# Fitting a minibinder to a DUF4426 protein

We start with a helical minibinder of 64 residues, resting mainly by its second helix against a DUF4426 domain-containing protein from Comamonadaceae. Every structure and outcome here is a computational prediction, with no assay behind it.

Target: MRPLPRLIAALALAACAASSQAQVHKTRQGDHLLRSSTVASNRIDPATAAQHGIEPAASRAVLNVLVLRRGGAADTPVAAAVTASMQNLAGVRRDISLREVNENGRVSYVGSYDFLPREVIDFEITALPDGAPPGSMLKLSYRERMWRY

Starting binder: DHPLLKYLSEQELRVAVTLLLAFGGKPVRALIRSIVGDDPELIEAIHKDFIEYMKEKYGENFDD

Along that helix, the binder's Val15 and Thr18 meet the target strand around Val39, while its Phe23 nestles among target Ile44, Thr48, His52, Ile54 and Val62. Helix 3 and the tail add further contacts. At each step we edit the best design so far, the incumbent.

## Step 1: A22L/E60A/F62I

The A22L/E60A/F62I change is predicted to hurt binding. In the incumbent, binder Ala22, Glu60 and Phe62 lean on target Asn64, Leu68 and Arg106, respectively. The variant cannot be placed reliably; leucine may crowd alanine's spot, but the tail swaps could matter too. We keep the starting design.

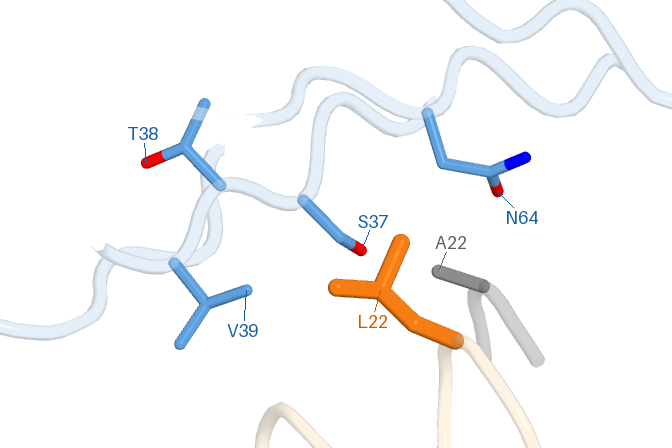
A22L near target Ser37 and Asn64, with the old side chain gray, the new one orange and target residues blue. These views use one predicted model apiece and draw its polar contacts as dashes; the discussion ignores those that don't recur across predictions.

## Step 2: R14Q/L19W/F62W

R14Q/L19W/F62W appears detrimental to computed binding. Binder Arg14, Leu19 and Phe62 start against target Ala22, Ile44 and Arg106, and afterward no dependable pose emerges. Perhaps the tryptophans are too bulky. The incumbent stays.

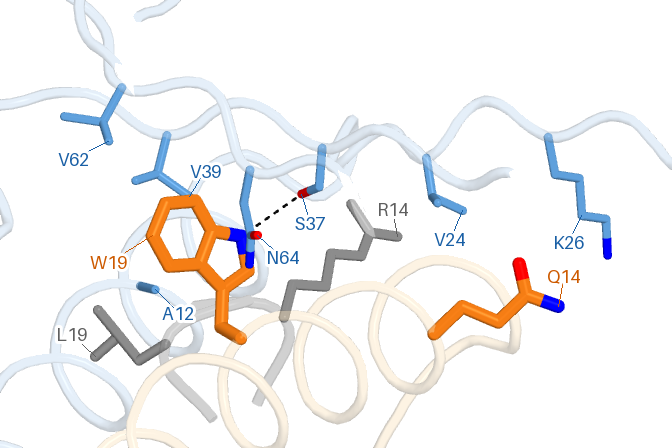
L19W and R14Q, with target Val24, Val39 and Val62.

## Step 3: E60N/F62S

The binder bearing E60N/F62S is expected to engage the target far less tightly than the incumbent does, so we drop it. Shorter polar side chains may give up the tail's packing against target Leu68 and Arg106, though the new pose is too uncertain to tell.

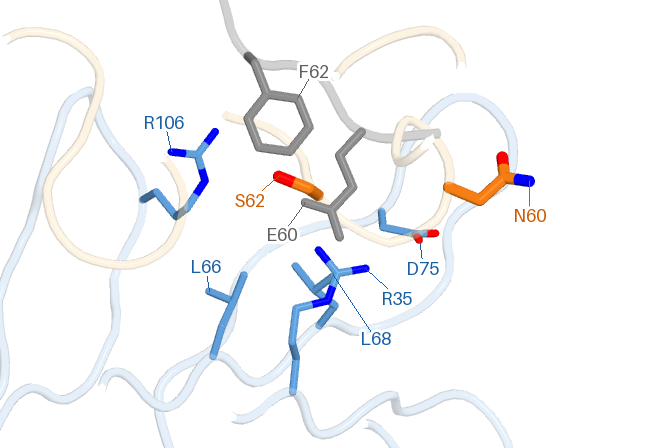
E60N/F62S laid onto the earlier pose, near target Leu68 and Arg106.

## Step 4: L31E

Predicted engagement by the L31E variant wanes, and leucine stays. Binder Leu31, in helix 3, only grazes target Arg43. You might expect glutamate to pair with that arginine, yet no convincing complex forms. So faint a contact doesn't explain the loss.

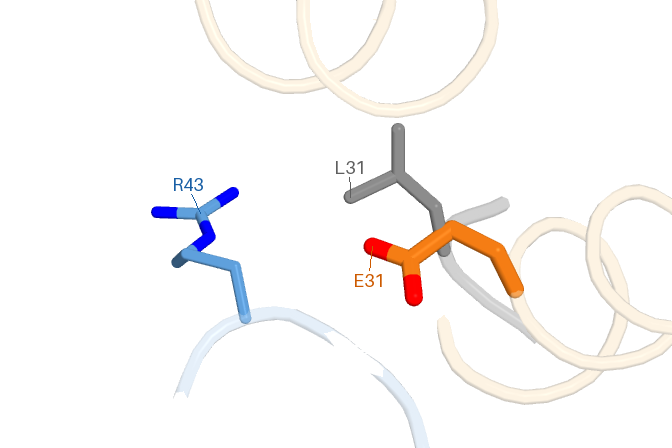
L31E beside target Arg43.

## Step 5: V15D/N61D

Once V15D/N61D is introduced, the design becomes a tighter binder in the model. Binder Val15 simply rests against target Val39 and Arg43; Asp15 still touches Val39 and forms a salt bridge with Arg43. Binder position 61 goes from brushing target Arg106 to a backbone hydrogen bond with it.

The pose shifts, pairing binder Glu60 with Arg106 and taking binder Leu19 off target Ile44. Matching acids to arginines plausibly helps. Both swaps carry forward.

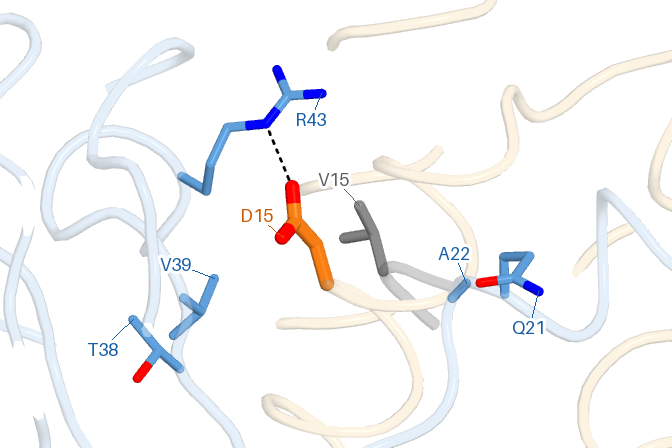
V15D with target Val39 and Arg43.

## Step 6: D1S/E12G/D15E

D1S/E12G/D15E is worth a look, because it hardly moves predicted binding. Binder Glu15 preserves aspartate's contacts with target Val39 and Arg43, suggesting either acid can serve. Binder position 1 makes no lasting contact either way, and position 12 loses only a light touch on Arg43. We keep the incumbent.

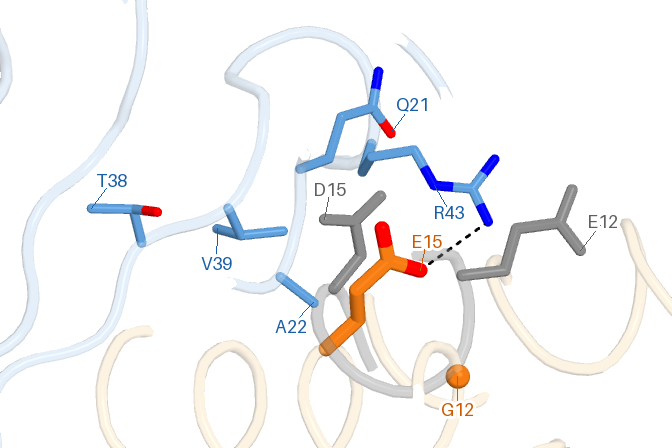
D15E and E12G near target Val39 and Arg43.

## Step 7: S34E

The S34E change badly hurts modelled binding, so serine stays. Binder Ser34 just reaches target Arg43, and the variant has no trustworthy placement. The contacts offer no explanation, but again an acid on helix 3 fares poorly near this arginine.

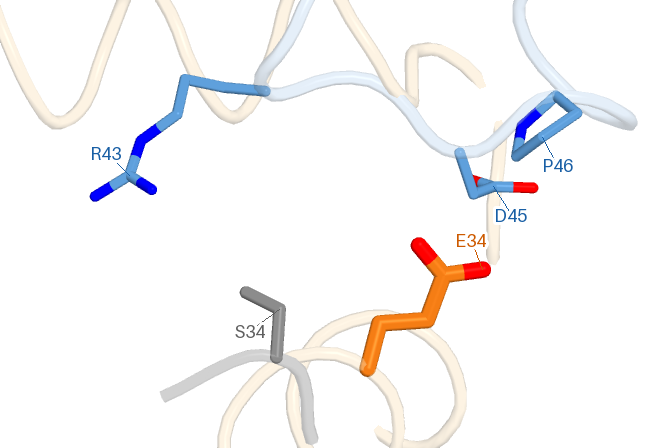
S34E laid onto the earlier pose, near target Arg43 and Asp45.

## Step 8: H2D/D15V

H2D/D15V appears strongly detrimental to predicted binding. Binder Val15 still touches target Val39 and Arg43, but cannot make aspartate's salt bridge, and binder Leu19 slips off Val39. Since binder position 2 has no stable contact before or after, the lost charge pair is the likelier cause. We adopt neither swap.

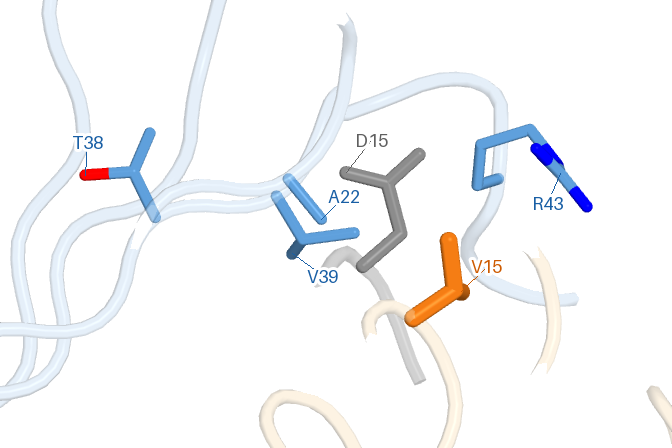
D15V with target Val39 and Arg43.

## Step 9: F62M

The binder bearing F62M is predicted to engage the target about as tightly as the incumbent does. Binder Phe62 lies against target Arg106, whereas methionine finds no regular partner. The pose shifts and binder Glu60 leaves Arg106 too, so these contacts seem dispensable here. Phenylalanine stays.

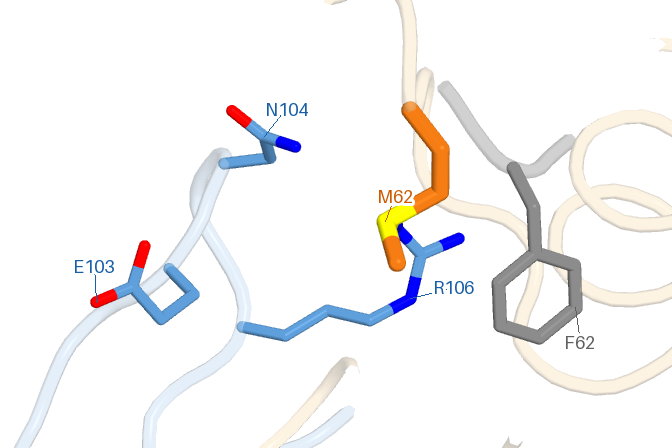
F62M near target Asn104 and Arg106.

## Step 10: F23K

Computed engagement by the F23K variant wanes sharply, leaving no credible pose. Binder Phe23 occupies a largely nonpolar pocket of target Ile44, Thr48, His52, Ile54, Val62 and Val110. Lysine presumably sacrifices the ring's packing and brings a charge that is costly to bury. We keep the ring.

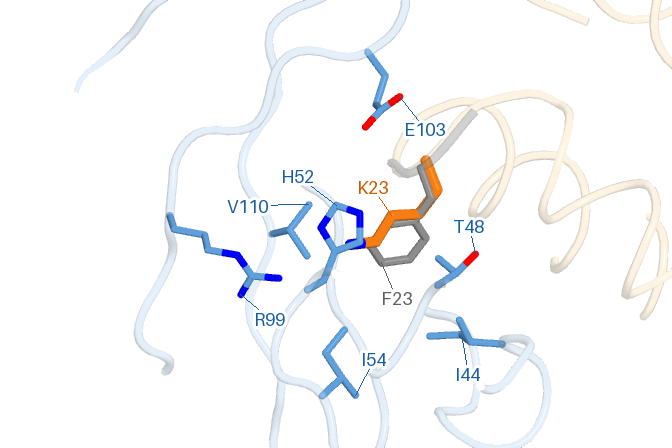
F23K laid onto the earlier pose, among target Ile44, His52, Ile54 and Val110.

## Step 11: R14Y/D15E/Y53F

Once R14Y/D15E/Y53F is introduced, the design becomes a weaker predicted binder, and we discard it. Binder position 14 moves from target Ala22 to Gln23 and Val24 as the pose shifts. Binder Glu15 retains the bridge to target Arg43, and position 53 stays off the interface. D15E was tolerated in step 6, which casts suspicion on the aromatic swaps.

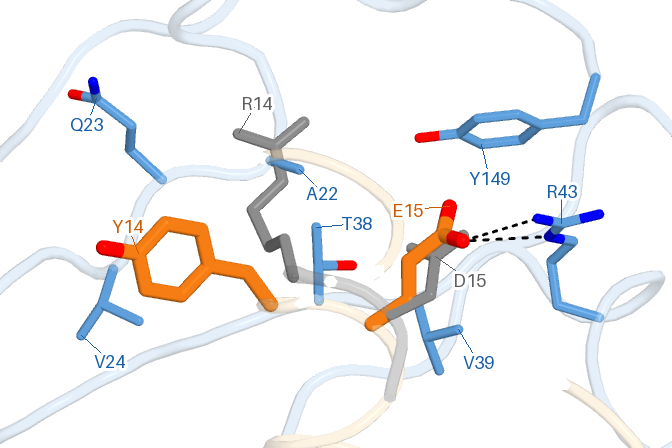
R14Y and D15E with target Gln23, Val24 and Arg43.

## Step 12: L5N/A22K

L5N/A22K is worth a look, because it severely impairs modelled binding. Binder Ala22 sits against target Asn64, while Leu5 has no consistent target partner. With the new pose unresolved, we can only suppose that lysine doesn't fit or asparagine unsettles helix 1. The incumbent stands.

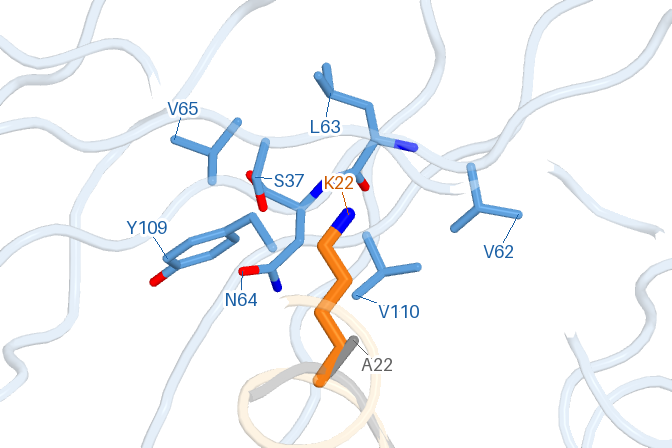
A22K laid onto the earlier pose, near target Val62, Asn64 and Val110.

## Step 13: G24A/E60R

The G24A/E60R change is predicted to hurt binding greatly, with no clear docking, and we drop it. Binder Glu60 pairs with target Arg106, so arginine could turn attraction into repulsion. Binder Gly24 merely skims target Glu103, but its loop may need glycine's flexibility.

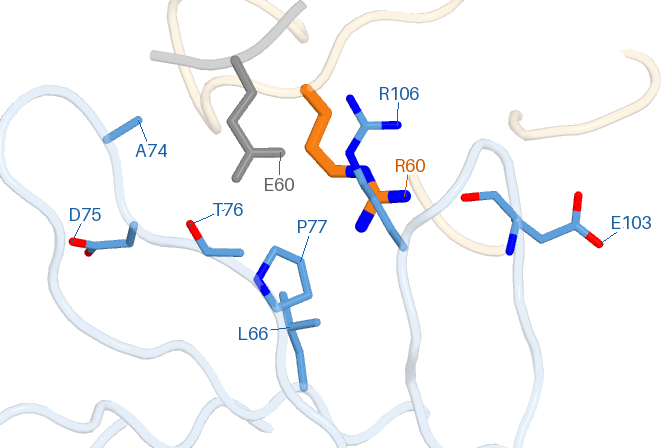
E60R laid onto the earlier pose, near target Asp75 and Arg106.

## Step 14: T18S/F23S/L31S

T18S/F23S/L31S appears highly detrimental to computed binding. In the incumbent, binder Thr18 hydrogen-bonds to target Ser37 and touches Val39, Phe23 fills its pocket, and Leu31 meets target Arg43. Serines remove nonpolar surface throughout, probably explaining why no reliable pose survives. None is kept.

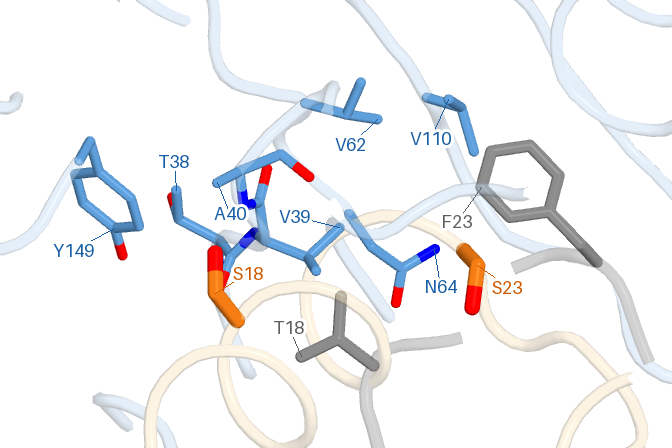
F23S and T18S laid onto the earlier pose, with target Val39, Val62 and Val110.

## Step 15: E10M/Y53L/Y58D

The binder bearing E10M/Y53L/Y58D is expected to hold the target about as tightly as the incumbent, which stays. Binder position 58 trades a glancing contact with target Arg35 for a salt bridge to Arg106, but in the shifted pose binder Glu60 loses its own bridge there. These may cancel out. Binder positions 10 and 53 remain without steady contacts.

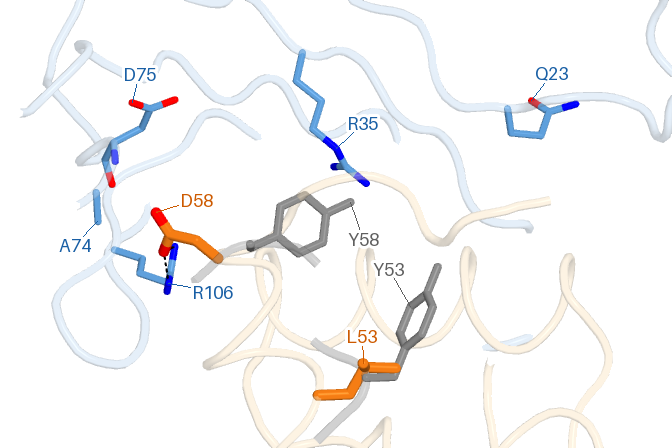
Y58D and Y53L with target Arg35 and Arg106.

## Step 16: R14M/L21Q/E60N

Predicted engagement by the R14M/L21Q/E60N variant intensifies. Binder Gln21 keeps leucine's contact with target Leu66, and its amide adds a hydrogen bond to target Arg35. Binder Met14 leaves target Ala22 and grazes Val24, while binder Asn60 gives up the Arg106 bridge and hovers by target Ala74 and Asp75.

The pose shifts, letting binder Thr18 bond to the backbone of target Thr38. Glutamine is an appealing explanation, but we cannot separate the swaps. All three carry forward.

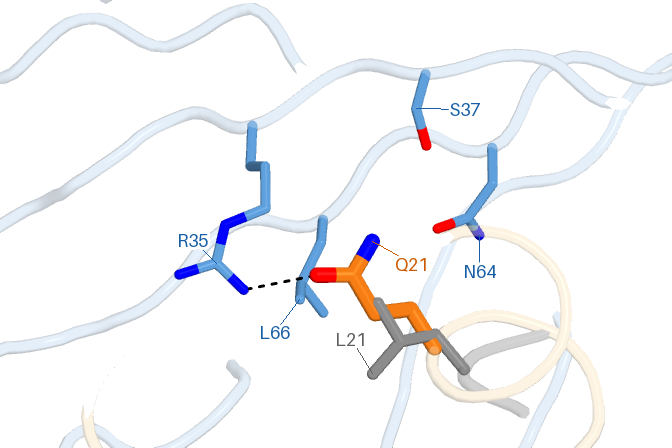
L21Q among target Arg35, Asn64 and Leu66.

## Step 17: N60L

Once N60L is introduced, the design becomes a tighter predicted binder. Where asparagine scarcely reaches target Ala74 and Asp75, leucine settles against target Leu68, probably shielding nonpolar surface from water. Hydrogen bonds also appear from binder Gln21 to target Asn64 and, through the backbone, from binder Leu20 and Gly59 to target Arg106 and Asp75, though the bond to Thr38 goes. This is our new incumbent.

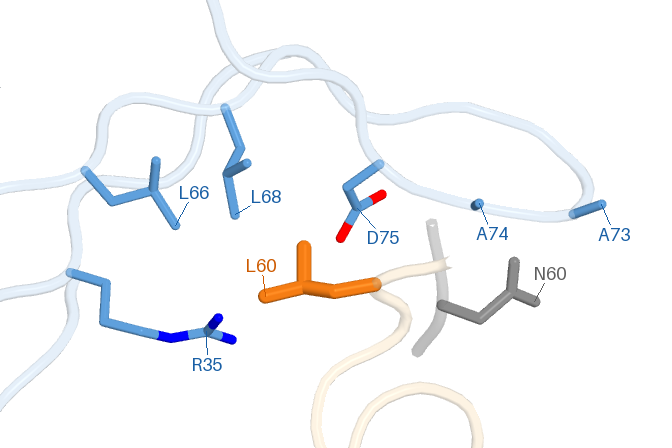
N60L with target Leu68, Ala74 and Asp75.

## Step 18: E10L/L20Q/D64Q

E10L/L20Q/D64Q is worth a look, because it greatly impairs predicted binding. Binder Asp64 hydrogen-bonds to target Asn104 and bridges to Arg106; neutral glutamine does neither. Binder position 20 loses its backbone bond to Arg106, and binder Phe62 leaves target Pro77, while position 10 remains uninvolved. A loosened hold around Arg106 seems the likely cause. We keep the incumbent.

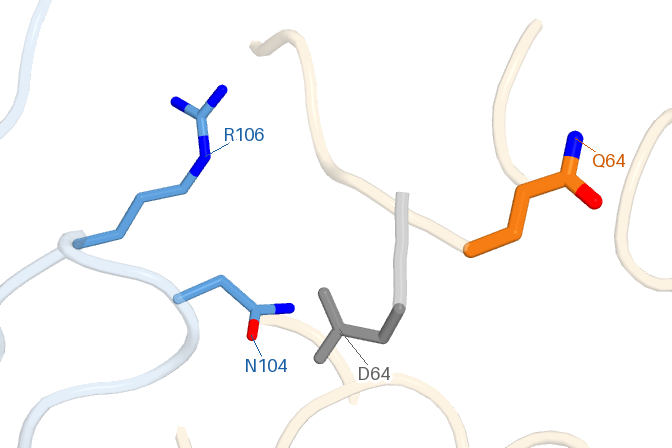
D64Q with target Asn104 and Arg106.

## The design with R14M/V15D/L21Q/E60L/N61D

The best design overall comes from step 17, and it is predicted to bind far better than the start, with a confidently modelled interface.

Final binder: DHPLLKYLSEQELMDAVTLLQAFGGKPVRALIRSIVGDDPELIEAIHKDFIEYMKEKYGLDFDD

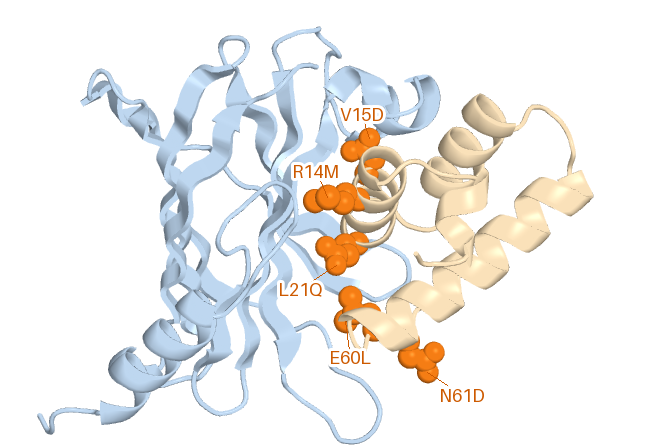
The final complex, with the target pale blue, the binder pale orange and side chains that differ from the start as orange spheres.

## What this target wants

The predictions favor a binder whose second helix carries the interface. They want a large nonpolar side chain, here Phe23, in the pocket around target Ile44 and Ile54, and an acid at position 15 facing target Arg43, which binder Glu12 also pairs with. Across the target's strands, they favor the binder's hydrogen-bonding Thr18 and Gln21 beside a small Ala22.

In the binder's tail, they prefer leucine to asparagine at position 60, against target Leu68, and seem to favor an acid at 64 for target Arg106. Position 62 tolerates methinine.

They disfavor lysine at binder position 23 and glutamate at 31 or 34. More tentatively, since these swaps came in groups, they argue against enlarging Ala22, putting arginine at 60, or removing the charge at 15 or 64.